Client: Which surface of the target does this binder cover? The target is the mannose-6-phosphate isomerase type II C-terminal domain-containing protein from Bacteria, sequence: MNTIVNKPWGTYQVLDQGKNYLTKKIYVKPNGKLSLQSHRHRSEHWTIVQGVAEVTIDDKVFKLESNKSIFIPSKSKHSLANKYDSDLILIEVWYGDKLSEEDIIRYEDIYGRV
The starting binder, a 71-residue minibinder, reads: GPEEAAAIYQAQMSVLNDQLDQVYILILENPGNPELKARLKEIKRELLRIYKIVRRLEEEAEEEIERRRRQ

Backbone model:
């Protein structure tokens, strides 16, 4: 059974996992935002399957509609926001040789505001 | 070594990140609760402290690799 994990911004669910990859379904509620973060030992691929995402990668901002994808290199600072009133759903693929949920720095939670 | 020490602190950050998420959820349910806001500030302060340690340890590991490459 693939557990749905609740977050302040929505949910995620691991769909599948292998030696060098992991896939997640990510739901971001209207006006939800994931903190600015980076990972040392994985890259990520995001495919937007419903809604519109605002993606930040290394100070560049991208607006991605459904059926668009983006690559996030390892160590790149990135964030994801749903700035709209509809649900955002994306598929996230991790790639790397040392995959872990603990491999994360969350920059806005270190310096951010309540 | 520094890489192994950094992994221990990264695991501590992971625990604090989980606690932070739970406090954020509770704040959504109880807006304006001063105890929750105080707890949030405490967790963020500890995260910053540990992050500085991890960054220093990662810098030490990079310096050691560079020193070995020059020998």
């Amino acid at each position: 059974m693939n557990t749905i994990v609740n977050k302040p911004w929505g949910t995620y669910q691991v769909l599948d996992q292998g030696k060098n990859y992991l896939t997640k379904k990510i739901y971001v509620k209207p006006n939800g935002k994931l903190s600015l973060q980076s990972h040392r030992h994985r890259s990520e691929h995001w495919t937007i399957v419903q809604g519109v995402a605002e993606v930040t990668i290394d100070d560049k901002v991208f607006k991605l509609e459904s059926n668009k994808s983006i690559f996030i290199p390892s160590k790149s600072k990135h964030s994801l926001a749903n700035k709209y009133d509809s649900d955002l759903i994306l598929i996230e693929v991790w790639y790397g040789d040392k995959l872990s949920e603990e491999d994360i720095i969350r920059y806005e939670d270190i310096y951010g505001r309540v | 070594g520094p890489e192994e020490a950094a992994a221990i602190y990264q695991a501590q950050m992971s625990v604090l990140n989980d606690q932070l998420d739970q406090v954020y959820i509770l704040i959504l349910e109880n807006p304006g609760n001063p105890e929750l806001k105080a707890r949030l500030k405490e967790i963020k302060r500890e995260l910053l402290r540990i992050y500085k340690i991890v960054r220093r340890l990662e810098e030490e590991a990079e310096e050691e690799i560079e020193r070995r490459r020059r020998q």

Consultant: Mostly the target's tail, E102 to G112, together with loop residues N6 to P8, K29, R40, H41, K75 and K98. It is a mixed surface: basic side chains lie around greasy ones such as P8, I105 and I110, with acidic D109 nearby. The binder lays two helices across it. Its L20, I25, L48 and Y51 cover nonpolar or aromatic parts, D21 pairs with target K7 and R106, and E58 pairs with target R40. The structures are modelled, and every effect on binding discussed here comes from a computed interface score, not from an experiment.

Client: Take the starting binder as the working design. Position 25, I to V: what is the expected effect?

Consultant: I25, on helix 1, rests against target K7 and P8. The mutant is predicted to be impaired relative to the working design, which stays as it is. The model does not place V25 reliably, so there are no new contacts to read. Valine's smaller side chain probably covers less of this patch.

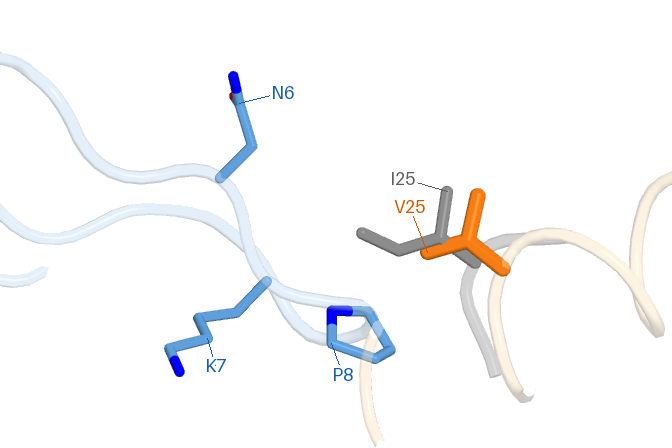
I to V at position 25, beside target N6, K7 and P8, with the old side chain gray, the new one orange and the target blue. Here and below, any dashes link polar atoms that lie close in one sampled model; the text counts only contacts that most of the models share.

Client: Next, a double replacement on helix 2: P to R at position 34 and E to H at position 58. Is the predicted binding weaker?

Consultant: P34 has no lasting target contact, while E58 lies on target R40 and pairs with its charge. No; much better binding is predicted, and this mutant becomes the working design. R34 still touches nothing steadily, and H58 stays against R40. Binder E3 now forms a salt bridge with R40 and a hydrogen bond with H41, and binder E62 pairs with K75, though Q10 loses its hydrogen bond to the E102 backbone. Perhaps removing the acid at 58 leaves R40 free for E3, but the two replacements are not separated.

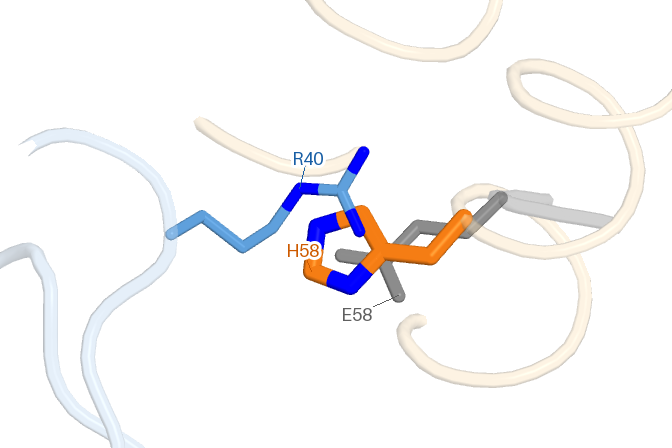
E to H at position 58, beside target R40.

Client: From there, E to D at position 62. Would it bind any differently?

Consultant: E62, on helix 2, forms salt bridges with target R40 and K75. Yes, more strongly, by prediction, and this mutant is carried forward as the working design. D62 keeps both salt bridges, and binder E3 now also lies against R40. Those contacts are so similar that they barely explain the gain.

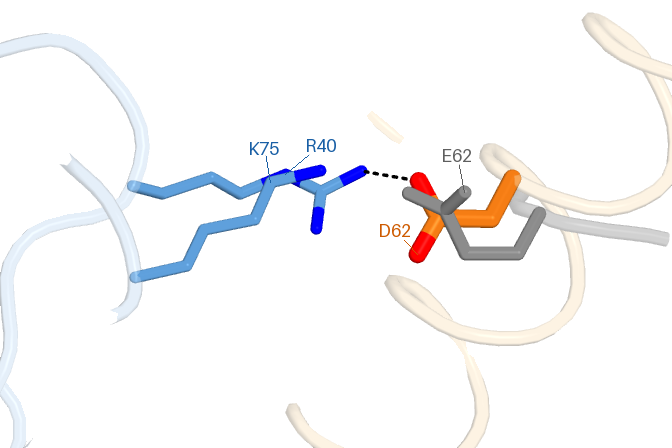
E to D at position 62, beside target R40 and K75.

Client: L to A at position 40 with Y to I at position 51?

Consultant: Both sit on helix 2. L40 has no steady contact, whereas Y51 covers target I105, Y107, I110 and Y111. The mutant is predicted to be comparable to the working design, which is kept. I51 holds only I105. Binder L20 leaves D109 and L48 leaves I110, but Y24 reaches Y111 and R55 settles on Y107, despite lying near like-charged K77. These gains may offset the losses.

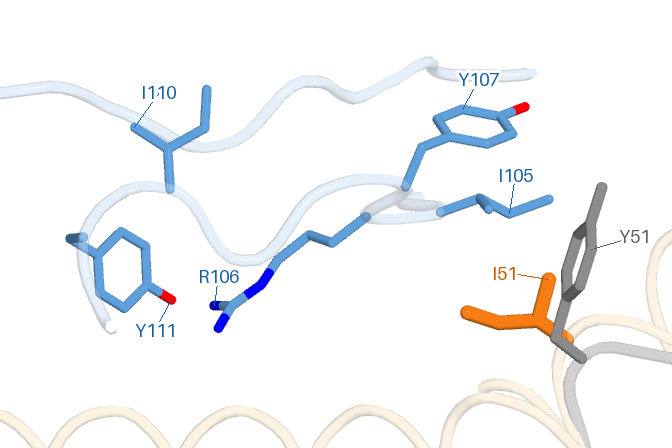
Y to I at position 51, beside target I105, R106, Y107, I110 and Y111.

Client: On helix 1, D to Y at position 18 and L to K at position 28. Is the predicted binding weaker here?

Consultant: The old contacts are marginal: D18 with target K7, and L28 with P8 and K29. No, comparable binding is predicted, and the working design stands. Y18 finds no steady contact. K28's side chain hydrogen-bonds to the P8 backbone but sits near K29, and binder I25 loses K7. The new bond may be offset by the nearby like charge.

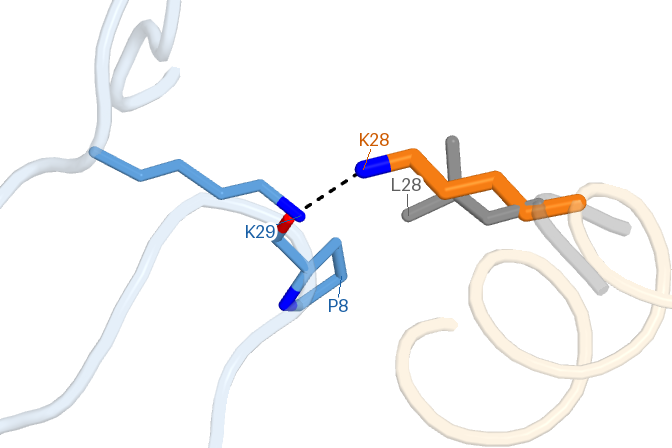
L to K at position 28, beside target P8 and K29.

Client: Q to R at position 10 and D to I at position 62. Any different?

Consultant: Q10, on helix 1, grazes target E102 to I105, and D62 holds its salt bridges with R40 and K75. Yes, far more weakly, by prediction, so the working design remains. Neither new side chain is placed reliably. Isoleucine has no charge to offer the two basic residues, a likely cost, though the share due to R10 is unknown.

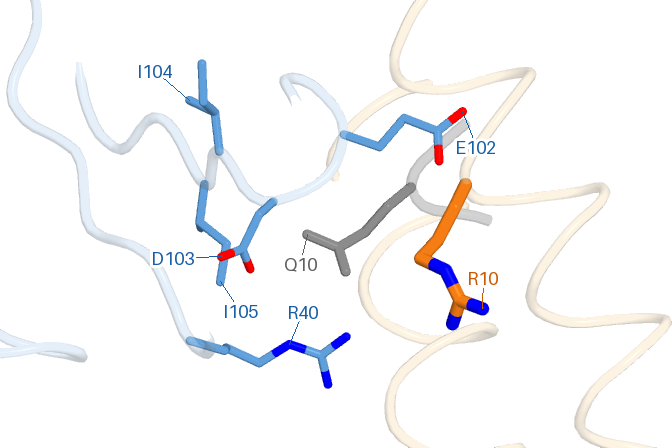
Q to R at position 10, beside target R40, E102, D103, I104 and I105.

Client: N to K at position 17 and D to S at position 62?

Consultant: N17, on helix 1, lies against target R106; D62 again pairs with R40 and K75. The mutant is predicted to be badly impaired relative to the working design, and is dropped. The binder shifts to a different pose in which neither K17 nor S62 has a steady contact. Lysine near R106 and the lost acid at 62 are both plausible causes, and cannot be told apart.

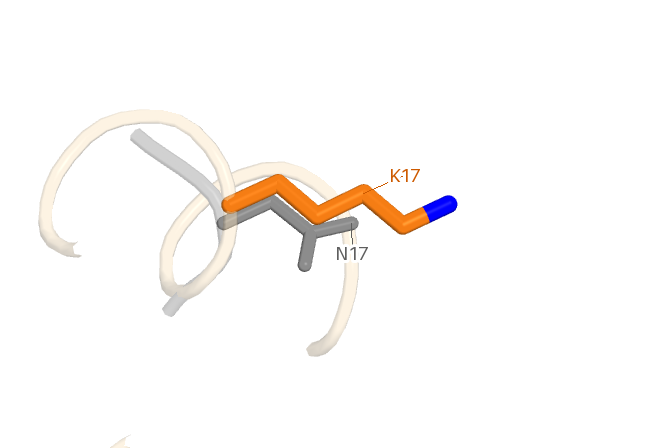
N to K at position 17, with the old binder laid onto the new pose and no target residue close enough to be drawn.

Client: N to S at position 17 alone. Is the predicted binding weaker?

Consultant: The contact at stake is the one between N17 and target R106. Yes, the mutant is predicted to bind less well, and the working design is unchanged. S17 only brushes R106 and D109, probably because serine is smaller.

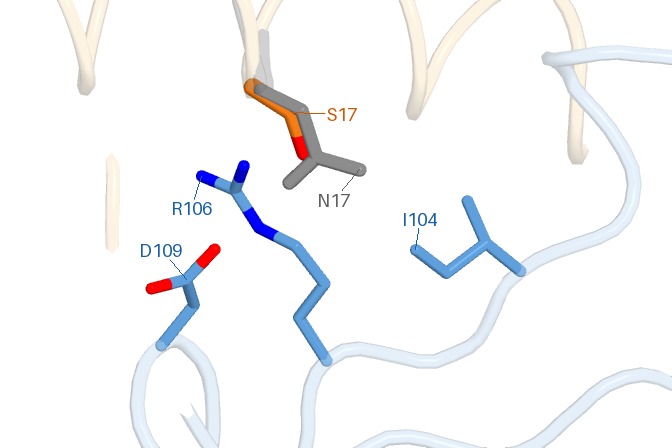
N to S at position 17, beside target I104, R106 and D109.

Client: H to W at position 58 with D to Q at position 62. Would that bind differently?

Consultant: H58 rests on target R40, and D62 pairs with R40 and K75. Yes, more weakly, by prediction; the working design stays. W58 covers both R40 and I105, and binder M13 gains I110, but Q62 has no steady contact and E3 no longer lies against R40. Added aromatic contact probably does not repay the lost charge pairs.

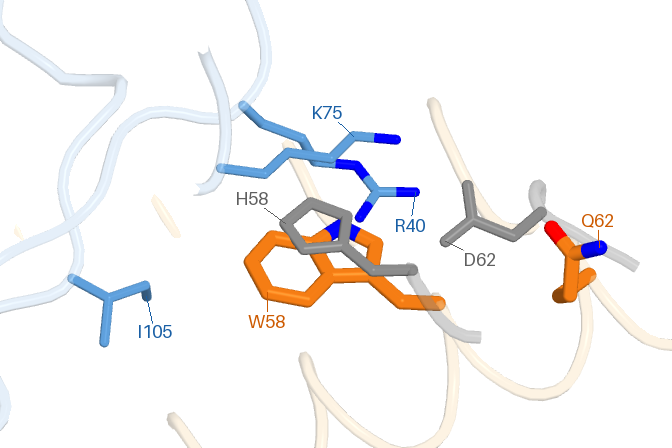
H to W at position 58 and D to Q at position 62, beside target R40, K75 and I105.

Client: Y to E at position 24?

Consultant: Y24, on helix 1, lies on target P8 and hydrogen-bonds to D109. The mutant is predicted to be comparable to the working design, which is retained. E24 still covers P8 but now sits near like-charged D109, while binder D21 gains packing on K7. That gain may balance the repulsion.

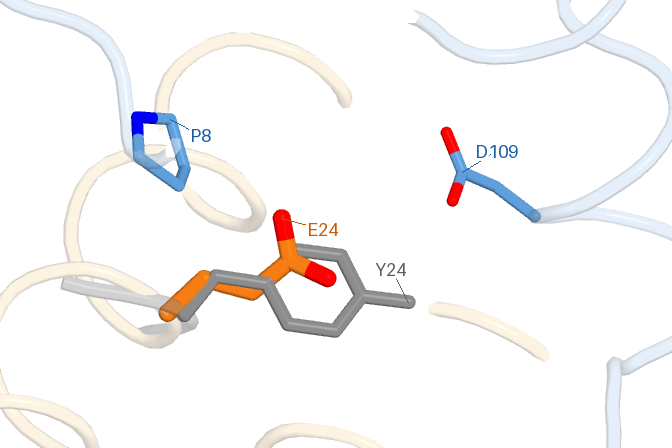
Y to E at position 24, beside target P8 and D109.

Client: N to Q at position 17 and D to E at position 21. Does the prediction point to a loss of binding?

Consultant: N17 touches target R106; D21, also on helix 1, pairs with K7 and R106 and lies on P8. Yes, the mutant is predicted to bind much less well, and it is set aside. Q17 only skims R106 and D109, E21 has no steady contact, and binder Y24 and I25 both come off P8. Though glutamate keeps the charge, its longer side chain may not suit this spot.

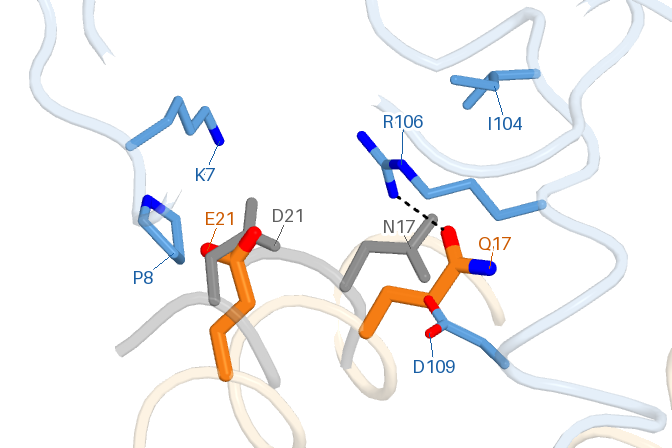
D to E at position 21 and N to Q at position 17, beside target K7, P8, I104, R106 and D109.

Client: S to T at position 14 and D to K at position 21. Any different?

Consultant: S14, on helix 1, sits against target E102, and D21 pairs with K7 and R106. Yes, far more weakly, by prediction, with no change to the working design. Neither new residue has a trustworthy position. Lysine would put a positive charge where the target is already positive, a likely problem, though T14 is not tested separately.

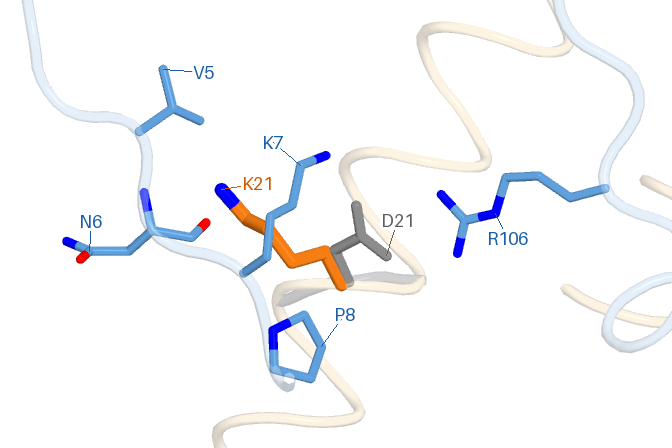
D to K at position 21, with the mutant laid onto the earlier design's pose, beside target V5, N6, K7, P8 and R106.

Client: Q to L at position 10?

Consultant: Q10 has only light contact with target E102 to I105. The mutant is predicted to be comparable to the working design, which is kept. L10 still brushes E102, I104 and I105, so this edge seems indifferent to the loss of polarity.

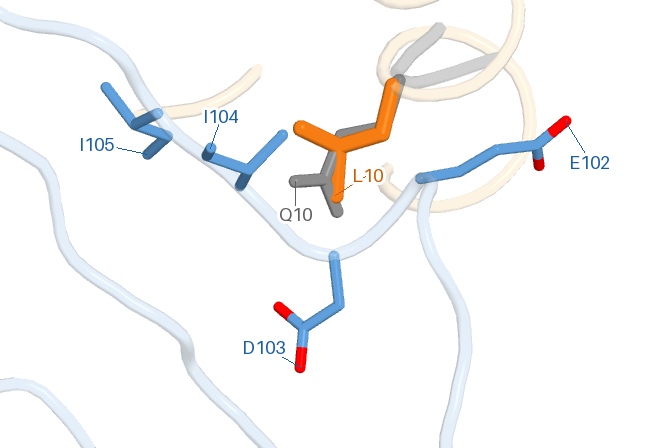
Q to L at position 10, beside target E102, D103, I104 and I105.

Client: On helix 1, E to Y at position 3 and L to N at position 20. Is the predicted binding weaker?

Consultant: E3 pairs with target R40 and hydrogen-bonds to H41; L20 lies against D109. Yes, the mutant is predicted to bind much less well, so the working design holds. Y3 keeps a hydrogen bond to R40 but not the salt bridge, and N20 hardly meets R106 and D109. Binder K44 gains a hydrogen bond to the D109 backbone, yet D62 loses K75 and D21 ends up near like-charged D109. Losing E3's charge probably matters, but L20N may contribute too.

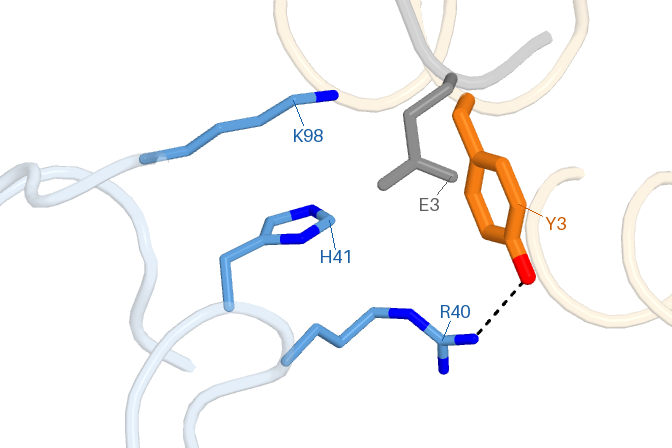
E to Y at position 3, beside target R40, H41 and K98.

Client: D to H at position 21 and Y to Q at position 51. Would it bind differently?

Consultant: D21 pairs with target K7 and R106, and Y51 covers I105, Y107, I110 and Y111. Yes, far more weakly, by prediction; the working design stays. Neither replacement is placed with confidence. Losing the acid at 21 is a likely factor, with the polar side chain at 51 a possible second.

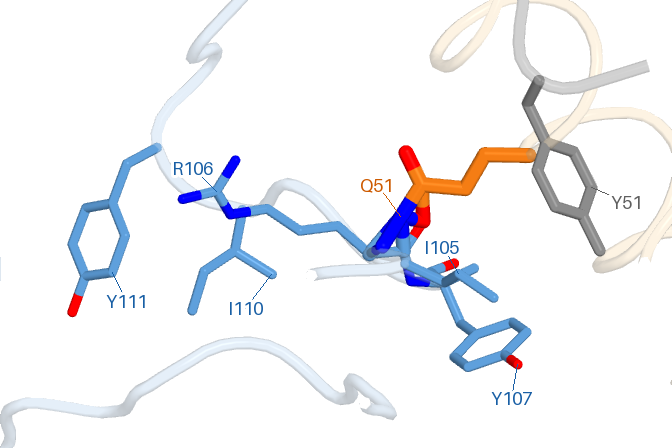
Y to Q at position 51, beside target I105, R106, Y107, I110 and Y111.

Client: K to V at position 41?

Consultant: K41, on helix 2, has no steady target contact. The mutant is predicted to be comparable to the working design, which is unchanged. V41 makes no steady contact either, which fits the flat result.

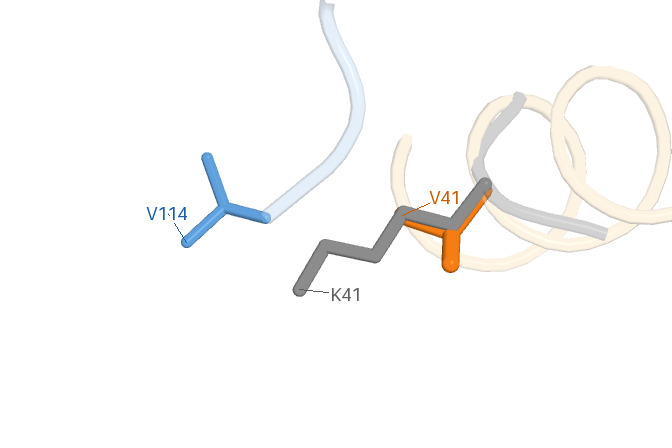
K to V at position 41, beside target V114.

Client: H to G at position 58 with D to E at position 62. Does the prediction point to a loss of binding?

Consultant: H58 lies on target R40, and D62 pairs with R40 and K75. Yes, the mutant is predicted to bind much less well, and the working design is kept. G58 and E62 both lack steady contacts, and binder E3 loses R40 and H41. E62 did form its salt bridges when H58 was present, so the missing side chain at 58 may be part of the trouble.

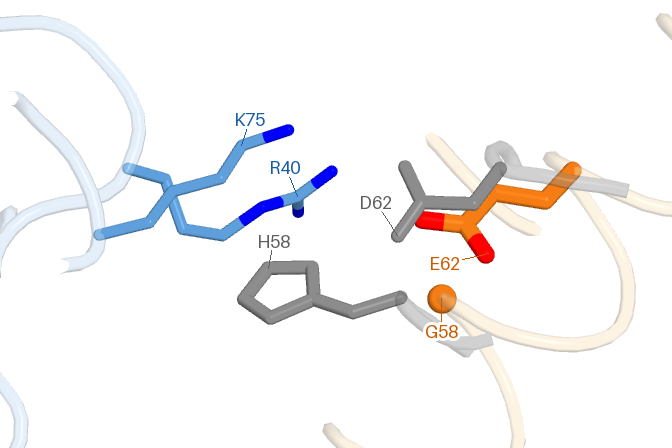
D to E at position 62 and H to G at position 58, beside target R40 and K75.

Client: And H to D at position 58 alone?

Consultant: Again the old contact is H58 against target R40. The mutant is predicted to be badly impaired relative to the working design, which stands. D58 does gain a salt bridge with R40, but binder E3 loses all its contacts with R40 and H41. An acid at 58 probably competes with E3 for the same arginine.

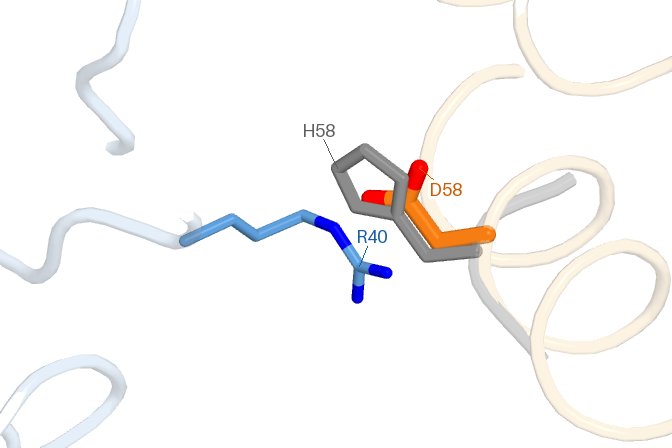
H to D at position 58, beside target R40.

Client: Which design is the overall best, then?

Consultant: The one carrying R34, H58 and D62, predicted to bind far better than the start: GPEEAAAIYQAQMSVLNDQLDQVYILILENPGNRELKARLKEIKRELLRIYKIVRRLHEEADEEIERRRRQ

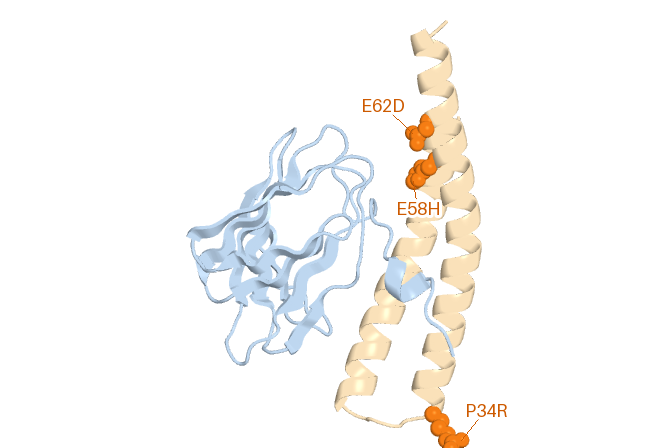
The whole final complex, target pale blue and binder pale orange, with the side chains that differ from the start as orange spheres.

Client: What does this target want from a binder?

Consultant: Above all, the predictions favor acids set against its basic residues. Position 3 suits glutamate, facing R40 and H41, though its only replacement came alongside L20N. Position 62 suits aspartate, facing R40 and K75; uncharged residues there always coincided with a predicted loss, but never on their own. Position 21 also suits aspartate, between K7 and R106: glutamate, lysine and histidine all accompanied large predicted losses, each with a second replacement.

Position 58 favors histidine over aspartate, so another acid beside R40 is best avoided. At 17, asparagine is preferred to serine, and lysine and glutamine fared badly in company. At 25, isoleucine beats valine over K7 and P8. L20 is worth keeping against D109, though its role is not isolated.

Elsewhere there is more freedom. Position 24 accepts glutamate, 10 accepts leucine and 41 accepts valine. Position 51 tolerates isoleucine alongside L40A, while glutamine there is suspect but unproven. The broad lesson is to judge a new contact by what it does to its neighbors: a salt bridge that displaces a better one is no gain.